# Designing an antibody against a cyanobacterial PIN domain protein

The starting design is an antibody Fv that sits against a helix and a neighbouring loop of its target, a PIN domain-containing protein from Cyanophyceae.

Target sequence, possibly one domain of the protein: MRRVFADTGYWVALLNPKDELHQKARDISKQMDSLYIFTSEMVLAEVLNDFSKRGAFFRQAAIELIESLYNHPNVTVIQQPDYRVWVKQP

Starting design: VH: EVQLVESGGGLVQPGKSLKLSCEASGFTFSHYDMHWVRQAPGRGLESVAYIELFGRSTKYADAVKGRFTVSRDNAKNLLFLQMNILKSEDTAMYYCARFGIFSSYWGQGTMVTVSS VL: DIQMTQSPSSLPASLGDRVTINCQASQDIDDLLNWYQQKPGKAPKLLIYYTDNLADGVPSRFSGSGSGRDSSFTISSLESEDIGSYYCQQVYALPVTFGPGTKLEIK

Structure prediction before any mutation:
């Protein structure tokens, strides 16, 4: 099973239908059961901060996503007080 | 699984009061704004009330302002609609709802009938 | 509040027809518009979100389009299970508001 790191740009594209990469992000998300996805708490905090500025409905969408990621069996949310662990991602 | 279950509906005379409840489960209730929507028999959907996740901001349809009050108890996962001075035009199925950009969740509704 | 209108209010159609329902907001809503299907006695079901995105599990014969104040919902080939009422909803501003609905009937 392929391993990928999901950054802020990916989650923003997934959550915002007007993002130029929205369709690509949606196509990738349909494969989540066939991928191991890594992301980080700092990435998700950036997503929440960005979408909170866009209004209540976008803030709620970001929260819904973040909660689903913590509960998804193929997703690992990295807690990283030391950034050196992030250097070598598969 | 997200579940919303309304209760407290029934038959009530004009001018009387009724309090609806909605019990939420399957999500962190305190992280979401909540809505009440009603539908009169054979009619369309009408937003009734909105309450922000902390309970500090509310909005109401003009037809119910001053008569209805929405509130929430985040510790108990409960949403409420206090309906005062009920009128026959308030007769409707009342839904508790959580609206998002990508999804929406609705209860099955509780019927309120206002009749002499 | 943002007023929503819908046309037609009632739509008799035959199986296999292409049907279109229109929705107009009283102001630009930045494509923050949803479409719902409601069966009698049931809560509404989300079909289309953000103007033209198909909700999960919804058949591809359903589609949406539009921009600004004007949106439309299309069923490319009507099936018998599509009978019901259809509502647009804006989620741009509070309170959220719905169109008055379109009752889709099979002739």
């Amino acid at each position: 099973m392929r391993r990928v790191f999901a950054d802020t740009g990916y989650w923003v594209a997934l959550l915002n239908p007007k993002d130029e990469l929205h369709q690509k992000a949606r196509d990738i998300s349909k494969q989540m059961d066939s991928l191991y996805i890594f992301t980080s708490e700092m990435v998700l905090a950036e997503v929440l901060n960005d979408f909170s500025k866009r209004g209540a409905f976008f803030r709620q969408a970001a929260i819904e996503l973040i909660e689903s990621l913590y509960n998804h069996p193929n997703v690992t949310v990295i807690q990283q007080p030391d950034y050196r662990v992030w250097v070598k991602q598969p | 699984e997200v579940q919303l279950v309304e209760s407290g509906g029934g038959l009530v005379q004009p001018g009387k009061s009724l309090k609806l409840s909605c019990e939420a489960s399957g999500f962190t209730f305190s992280h979401y704004d909540m809505h009440w929507v009603r539908q009169a028999p054979g009619r369309g959907l009408e937003s009734v009330a909105y309450i922000e996740l902390f309970g500090r901001s509310t909005k109401y349809a003009d037809a119910v302002k001053g008569r209805f009050t929405v509130s929430r108890d985040n510790a108990k996962n409960l949403l409420f609609l206090q309906m005062n001075i009920l009128k026959s035009e308030d007769t409707a199925m009342y839904y508790c709802a959580r609206f998002g950009i990508f999804s929406s969740y609705w209860g099955q509704g509780t019927m309120v009938t206002v009749s002499s | 509040d943002i007023q929503m209108t819908q046309s037609p209010s009632s739509l008799p159609a035959s199986l296999g027809d292409r049907v279109t329902i229109n929705c107009q907001a009283s102001q630009d809503i930045d494509d923050l518009l949803n479409w719902y299907q409601q069966k009698p006695g049931k809560a509404p079901k989300l079909l289309i979100y953000y103007t033209d995105n198909l909700a999960d599990g919804v058949p591809s014969r359903f589609s949406g389009s539009g921009s600004g104040r004007d949106s439309s919902f299309t069923i490319s080939s009507l099936e018998s299970e599509d009978i019901g009422s259809y509502y647009c909803q804006q989620v741009y501003a509070l309170p959220v508001t719905f169109g008055p609905g379109t009752k889709l009937e099979i002739k």

Numbering runs sequentially along each chain. Antibody residues carry VH or VL, and all others belong to the target. The structures and binding changes here are computed, not measured.

VH Ile101 and several VL side chains gather around the target's Phe57 and Phe58. Further along the helix, VH His31 and VH Tyr32 hydrogen-bond to Glu67, and VH Arg98 forms a salt bridge with Glu64. On the loop, Lys18 pairs with VL Asp30 and VL Asp31.

Trial 1. VL Val91→Leu is predicted to bind more tightly and becomes the incumbent, the design on which further mutations build. Both side chains rest against Phe57 from CDR-L3, and the longer leucine may fit the ring better. VH Thr28 also gains a hydrogen bond to Glu67.

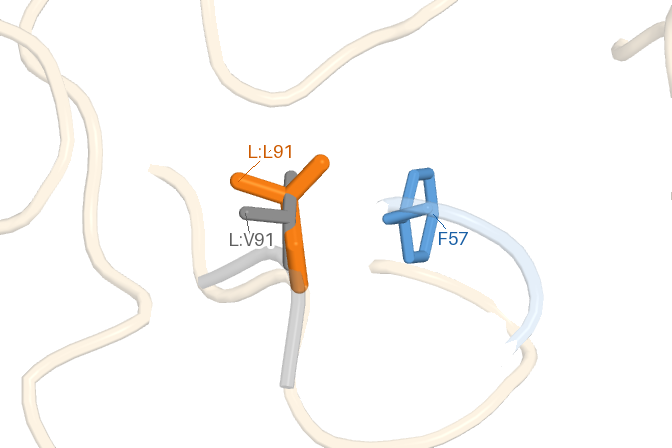
VL Val91→Leu beside Phe57, with the old side chain gray, the new one orange and the target blue. Here and below, any dashes link polar atoms that lie close in one sampled model; a bond that most other predictions lack is treated as absent in the text.

Trial 2. With VH Leu53→Lys + VL Val96→Asp, the modelled interaction gets much weaker. The variant cannot be placed reliably, so the old contacts are the only clues: VH Leu53 grazes Arg59, and VL Val96 lies against Phe57. Lysine could repel the arginine, and aspartate would be costly to bury beside an aromatic ring.

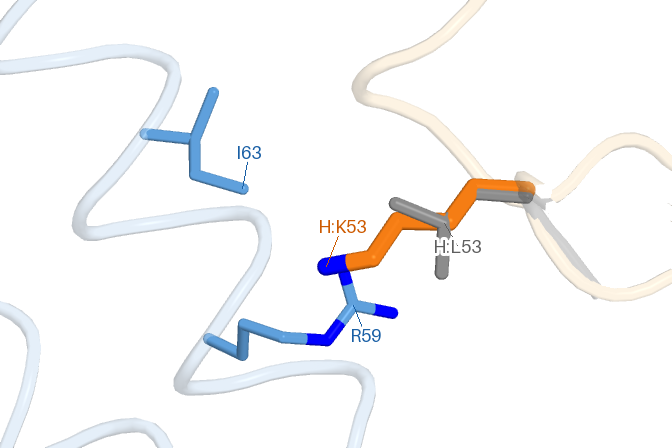
VH Leu53→Lys near Arg59 and Ile63, overlaid on the earlier design's pose.

Trial 3. VH Gly100→Ser + VH Phe102→Leu strengthens the modelled interaction, and both mutations are kept. In CDR-H3, the glycine only brushes Phe57, whereas serine sits against Gln60 and Ala61. Leucine preserves the phenylalanine's contacts with Leu15, Pro17 and Ala61. VH His35 and VH Phe99 now reach Phe57, suggesting a snugger fit, although the VH Thr28 hydrogen bond disappears.

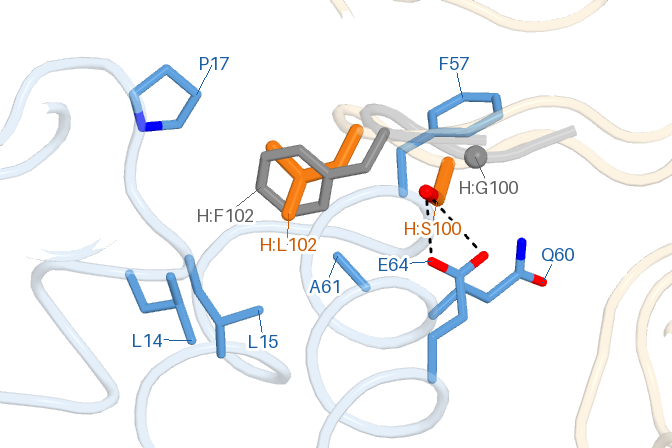
VH Gly100→Ser + VH Phe102→Leu with Leu15, Pro17, Phe57, Gln60 and Ala61.

Trial 4. VH Ser100→Ala + VL Tyr50→Arg + VL Leu91→Lys is predicted to bind more weakly, so the incumbent stays. Alanine touches Glu64 instead of Gln60 and Ala61. In CDR-L2, arginine keeps Pro17 and Phe58 but loses Lys18, and neighbouring VL Tyr49 loses hydrogen bonds to His22 and Arg26. The new lysine still meets Phe57, bringing charge to a hydrophobic patch. Any of these changes could contribute.

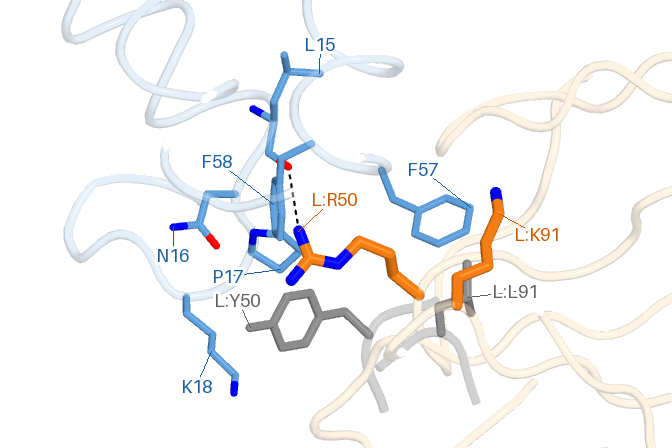
VL Tyr50→Arg + VL Leu91→Lys with Pro17, Lys18, Phe57 and Phe58.

Trial 5. VH Tyr32→Glu + VH Leu53→Tyr + VH Leu102→Phe weakens the modelled interaction. VH Tyr32 lies along the helix and hydrogen-bonds to Glu67. Its replacement bonds to Gln60 but sits close to Glu64 and Glu67, which probably repel it. The new tyrosine finds no lasting partner, and the phenylalanine lacks leucine's contact with Pro17.

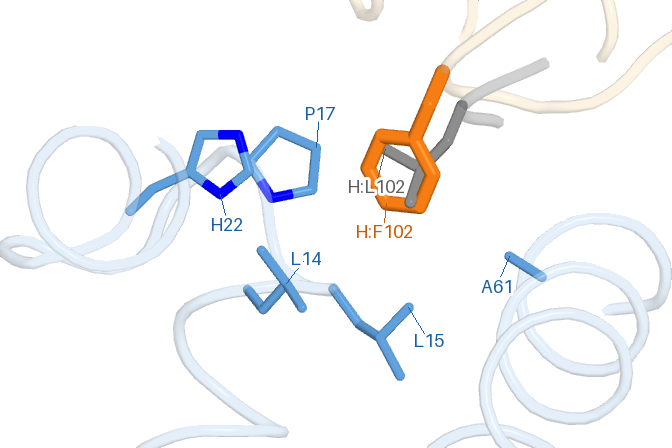
VH Leu102→Phe among Leu15, Pro17, His22 and Ala61.

Trial 6. VH Ile101→Leu leaves predicted binding about the same and is not kept. Either isomer nestles against Pro17, Phe57 and Phe58 and makes a backbone-to-backbone hydrogen bond with Phe57. Where the side chain branches seems to matter little.

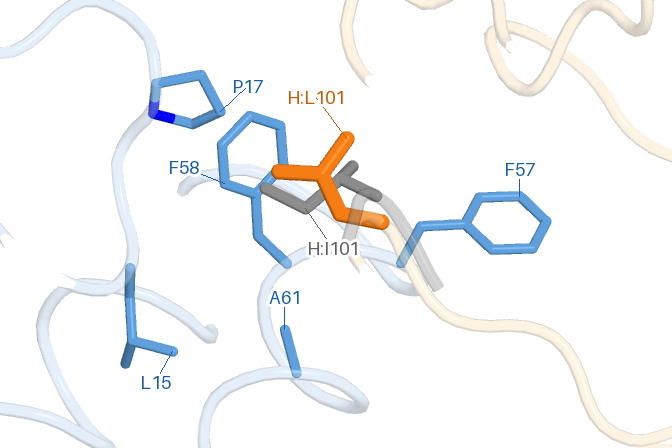
VH Ile101→Leu with Pro17, Phe57 and Phe58.

Trial 7. With VH His31→Arg + VH Leu102→Ser, the modelled interaction gets stronger, giving a new incumbent. In CDR-H1, arginine replaces a hydrogen bond to Glu67 with a salt bridge and leans on Ile63, while VH Thr28 regains its bond to Glu67. Serine gives up Leu15 and Pro17 and only skims Ala61. The charge pairing is an attractive explanation, but neither mutation is tested alone.

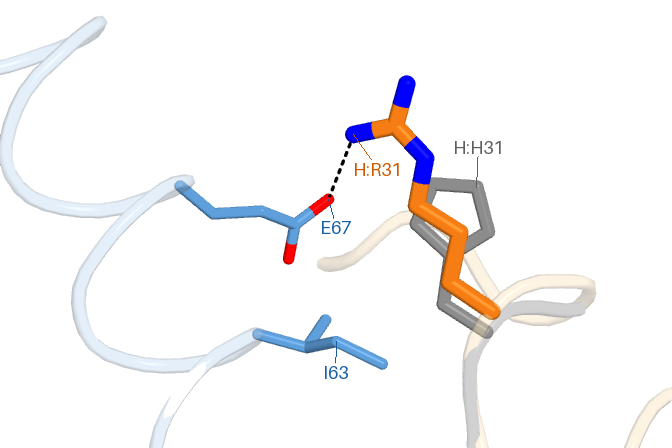
VH His31→Arg beside Ile63 and Glu67.

Trial 8. VL Leu94→Ile makes no appreciable difference to the modelled interaction, and leucine stays. Both residues touch Phe57 from CDR-L3, apparently offering it a similar hydrophobic surface.

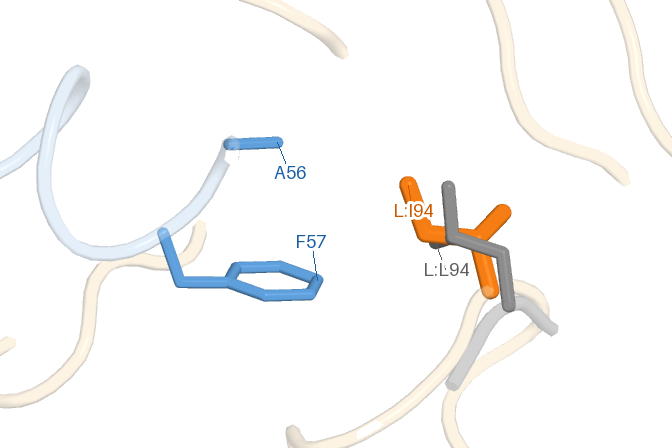
VL Leu94→Ile beside Ala56 and Phe57.

Trial 9. VH Ser100→Asn + VL Asp56→Gln is predicted to bind more weakly. Asparagine retains what serine has in the incumbent: contact with Gln60 and Ala61 and a hydrogen bond to Glu64. In CDR-L2, neutral glutamine hardly reaches Arg26, with which the aspartate forms a salt bridge. That lost pairing is the likelier cause, though the asparagine's extra bulk may matter too.

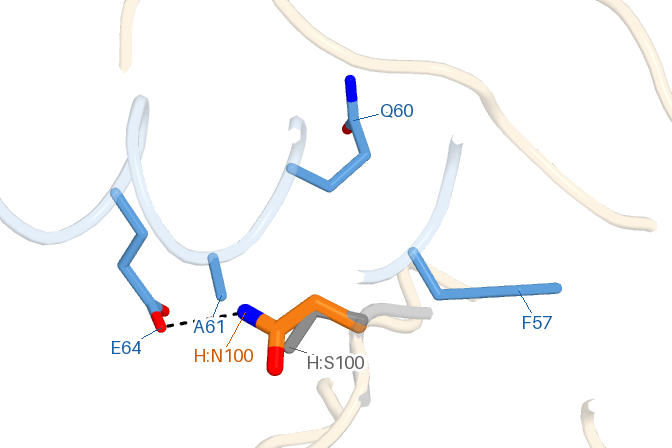
VH Ser100→Asn with Phe57, Gln60, Ala61 and Glu64.

Trial 10. VH Asp33→His makes the modelled interaction far weaker. The aspartate lies against Gln60 and makes a backbone hydrogen bond to it, while the variant has no dependable pose. A bulky ring may not fit here, but there are no new contacts to confirm that.

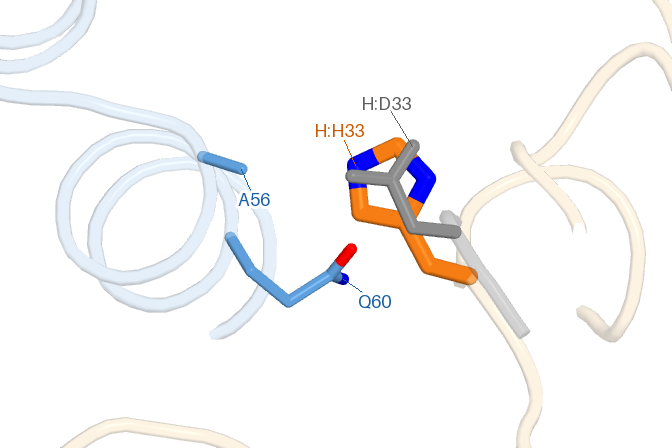
VH Asp33→His near Ala56 and Gln60.

Trial 11. VH Asp33→Leu is predicted to bind more weakly than the incumbent. Leucine keeps both Gln60 contacts. Elsewhere, backbone hydrogen bonds form to Arg59 and Gln60, while the one between VH Ile101 and Phe57 breaks. Together with the histidine result, this suggests a preference for aspartate's small size or its negative charge near Arg59.

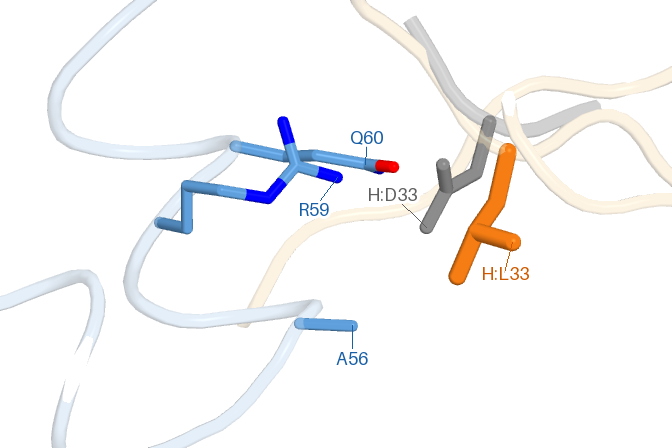
VH Asp33→Leu near Ala56, Arg59 and Gln60.

Trial 12. With VH Tyr32→Phe + VH Ser102→Leu + VL Ala93→Asp, the modelled interaction gets weaker. Phenylalanine stays against the helix but has no hydroxyl to bond with Glu67. Leucine recovers its hold on Leu15, Pro17 and Ala61, and VL position 93 has no stable target contact before or after. The contacts offer no clear explanation.

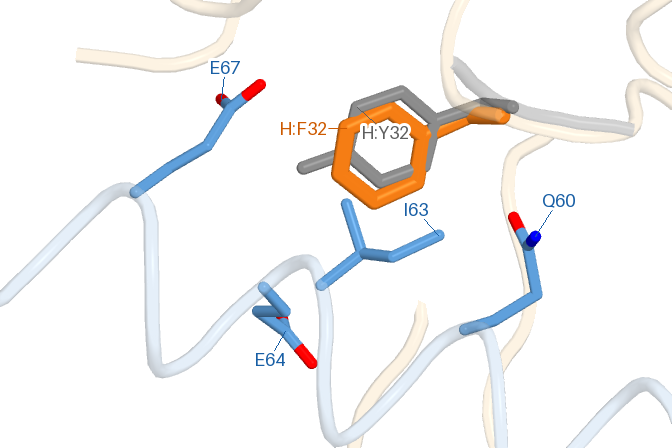
VH Tyr32→Phe with Gln60, Ile63, Glu64 and Glu67.

Trial 13. VH Tyr32→Glu + VL Asp30→Tyr is predicted to bind far more weakly, and no trustworthy pose emerges. In the incumbent, VL Asp30 only grazes Lys18, while VH Tyr32 covers Ile63, Glu64 and Glu67. As in trial 5, trading that ring for an acid beside two glutamates is the main suspect.

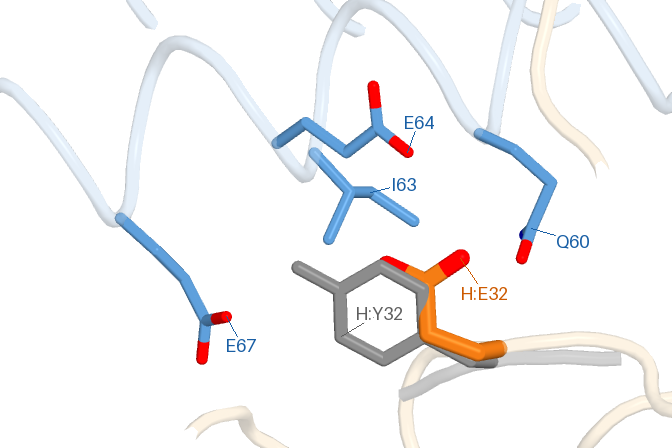
VH Tyr32→Glu near Ile63, Glu64 and Glu67, overlaid on the earlier design's pose.

Trial 14. VH Tyr32→Phe + VL Asp31→Lys leaves the modelled interaction roughly unchanged, and the incumbent stands. Phenylalanine adds contact with Gln60 but loses the Glu67 hydrogen bond. In CDR-L1, lysine gives up the salt bridge to Lys18 and finds no other partner. Either those bonds contribute little, or something offsets their loss.

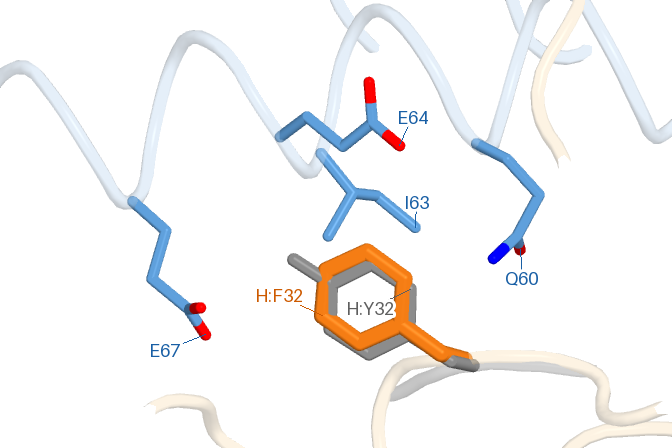
VH Tyr32→Phe alongside Gln60, Ile63, Glu64 and Glu67.

Trial 15. VH Tyr32→Phe + VH Leu53→Asn + VL Leu32→Ser is predicted to bind more tightly and becomes the incumbent. Phenylalanine keeps Ile63 and Glu64 but leaves Glu67. In CDR-H2, asparagine brushes Arg59 as lightly as leucine does, and in CDR-L1, serine loses the contact with Phe58. These contacts do not explain the gain, and no single mutation can take credit.

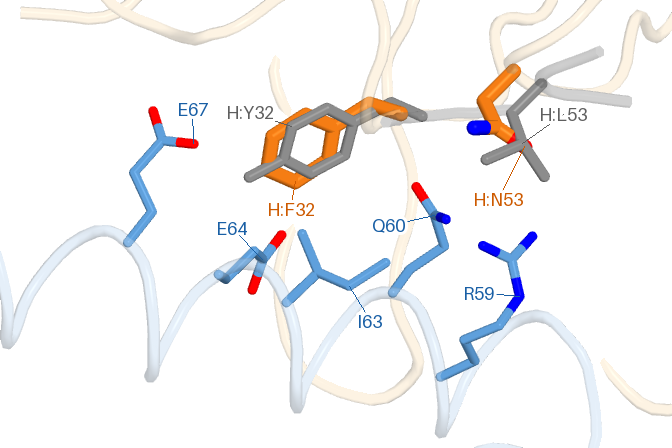
VH Tyr32→Phe + VH Leu53→Asn with Arg59, Ile63, Glu64 and Glu67.

The design from trial 15 is the best overall. It is predicted to bind far more tightly than the start, with moderate confidence in its modelled interface. It carries VH His31→Arg + VH Tyr32→Phe + VH Leu53→Asn + VH Gly100→Ser + VH Phe102→Ser + VL Leu32→Ser + VL Val91→Leu.

Final design: VH: EVQLVESGGGLVQPGKSLKLSCEASGFTFSRFDMHWVRQAPGRGLESVAYIENFGRSTKYADAVKGRFTVSRDNAKNLLFLQMNILKSEDTAMYYCARFSISSSYWGQGTMVTVSS VL: DIQMTQSPSSLPASLGDRVTINCQASQDIDDSLNWYQQKPGKAPKLLIYYTDNLADGVPSRFSGSGSGRDSSFTISSLESEDIGSYYCQQLYALPVTFGPGTKLEIK

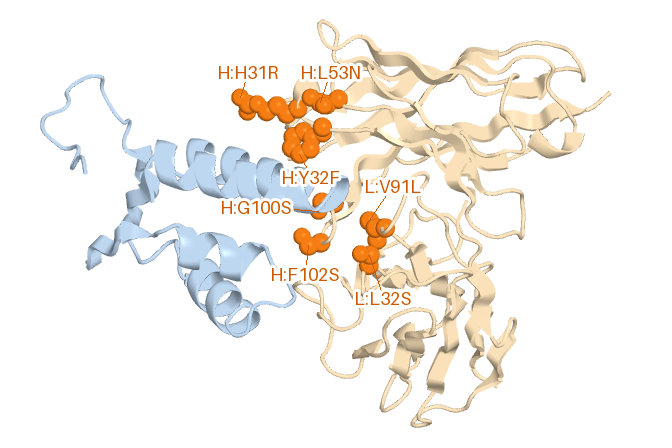
The final complex, with the target pale blue, the antibody pale orange and side chains that differ from the start as orange spheres.

The predictions favor a hydrophobic cradle for Phe57 and Phe58, built from VH Phe99, VH Ile101, VL Tyr50 and aliphatic residues at VL 91, 94 and 96. Leucine at VL 91 is the one improvement shown in isolation, while leucine and isoleucine serve about equally at VH 101 and VL 94.

Around that core, they favor complementary charge: arginines at VH 31 and 98 for Glu67 and Glu64, and aspartate at VL 56 for Arg26 and Lys30. VH Asp33, which pairs with Arg59 in the final model, outperforms both replacements tried. The favored designs also have an aromatic ring at VH 32 and small serines at VH 100 and 102, though that evidence comes from combined mutations.

The modelled results argue against bulkier residues at VH 33 and, less directly, against an acid at VH 32 or charged side chains facing Phe57.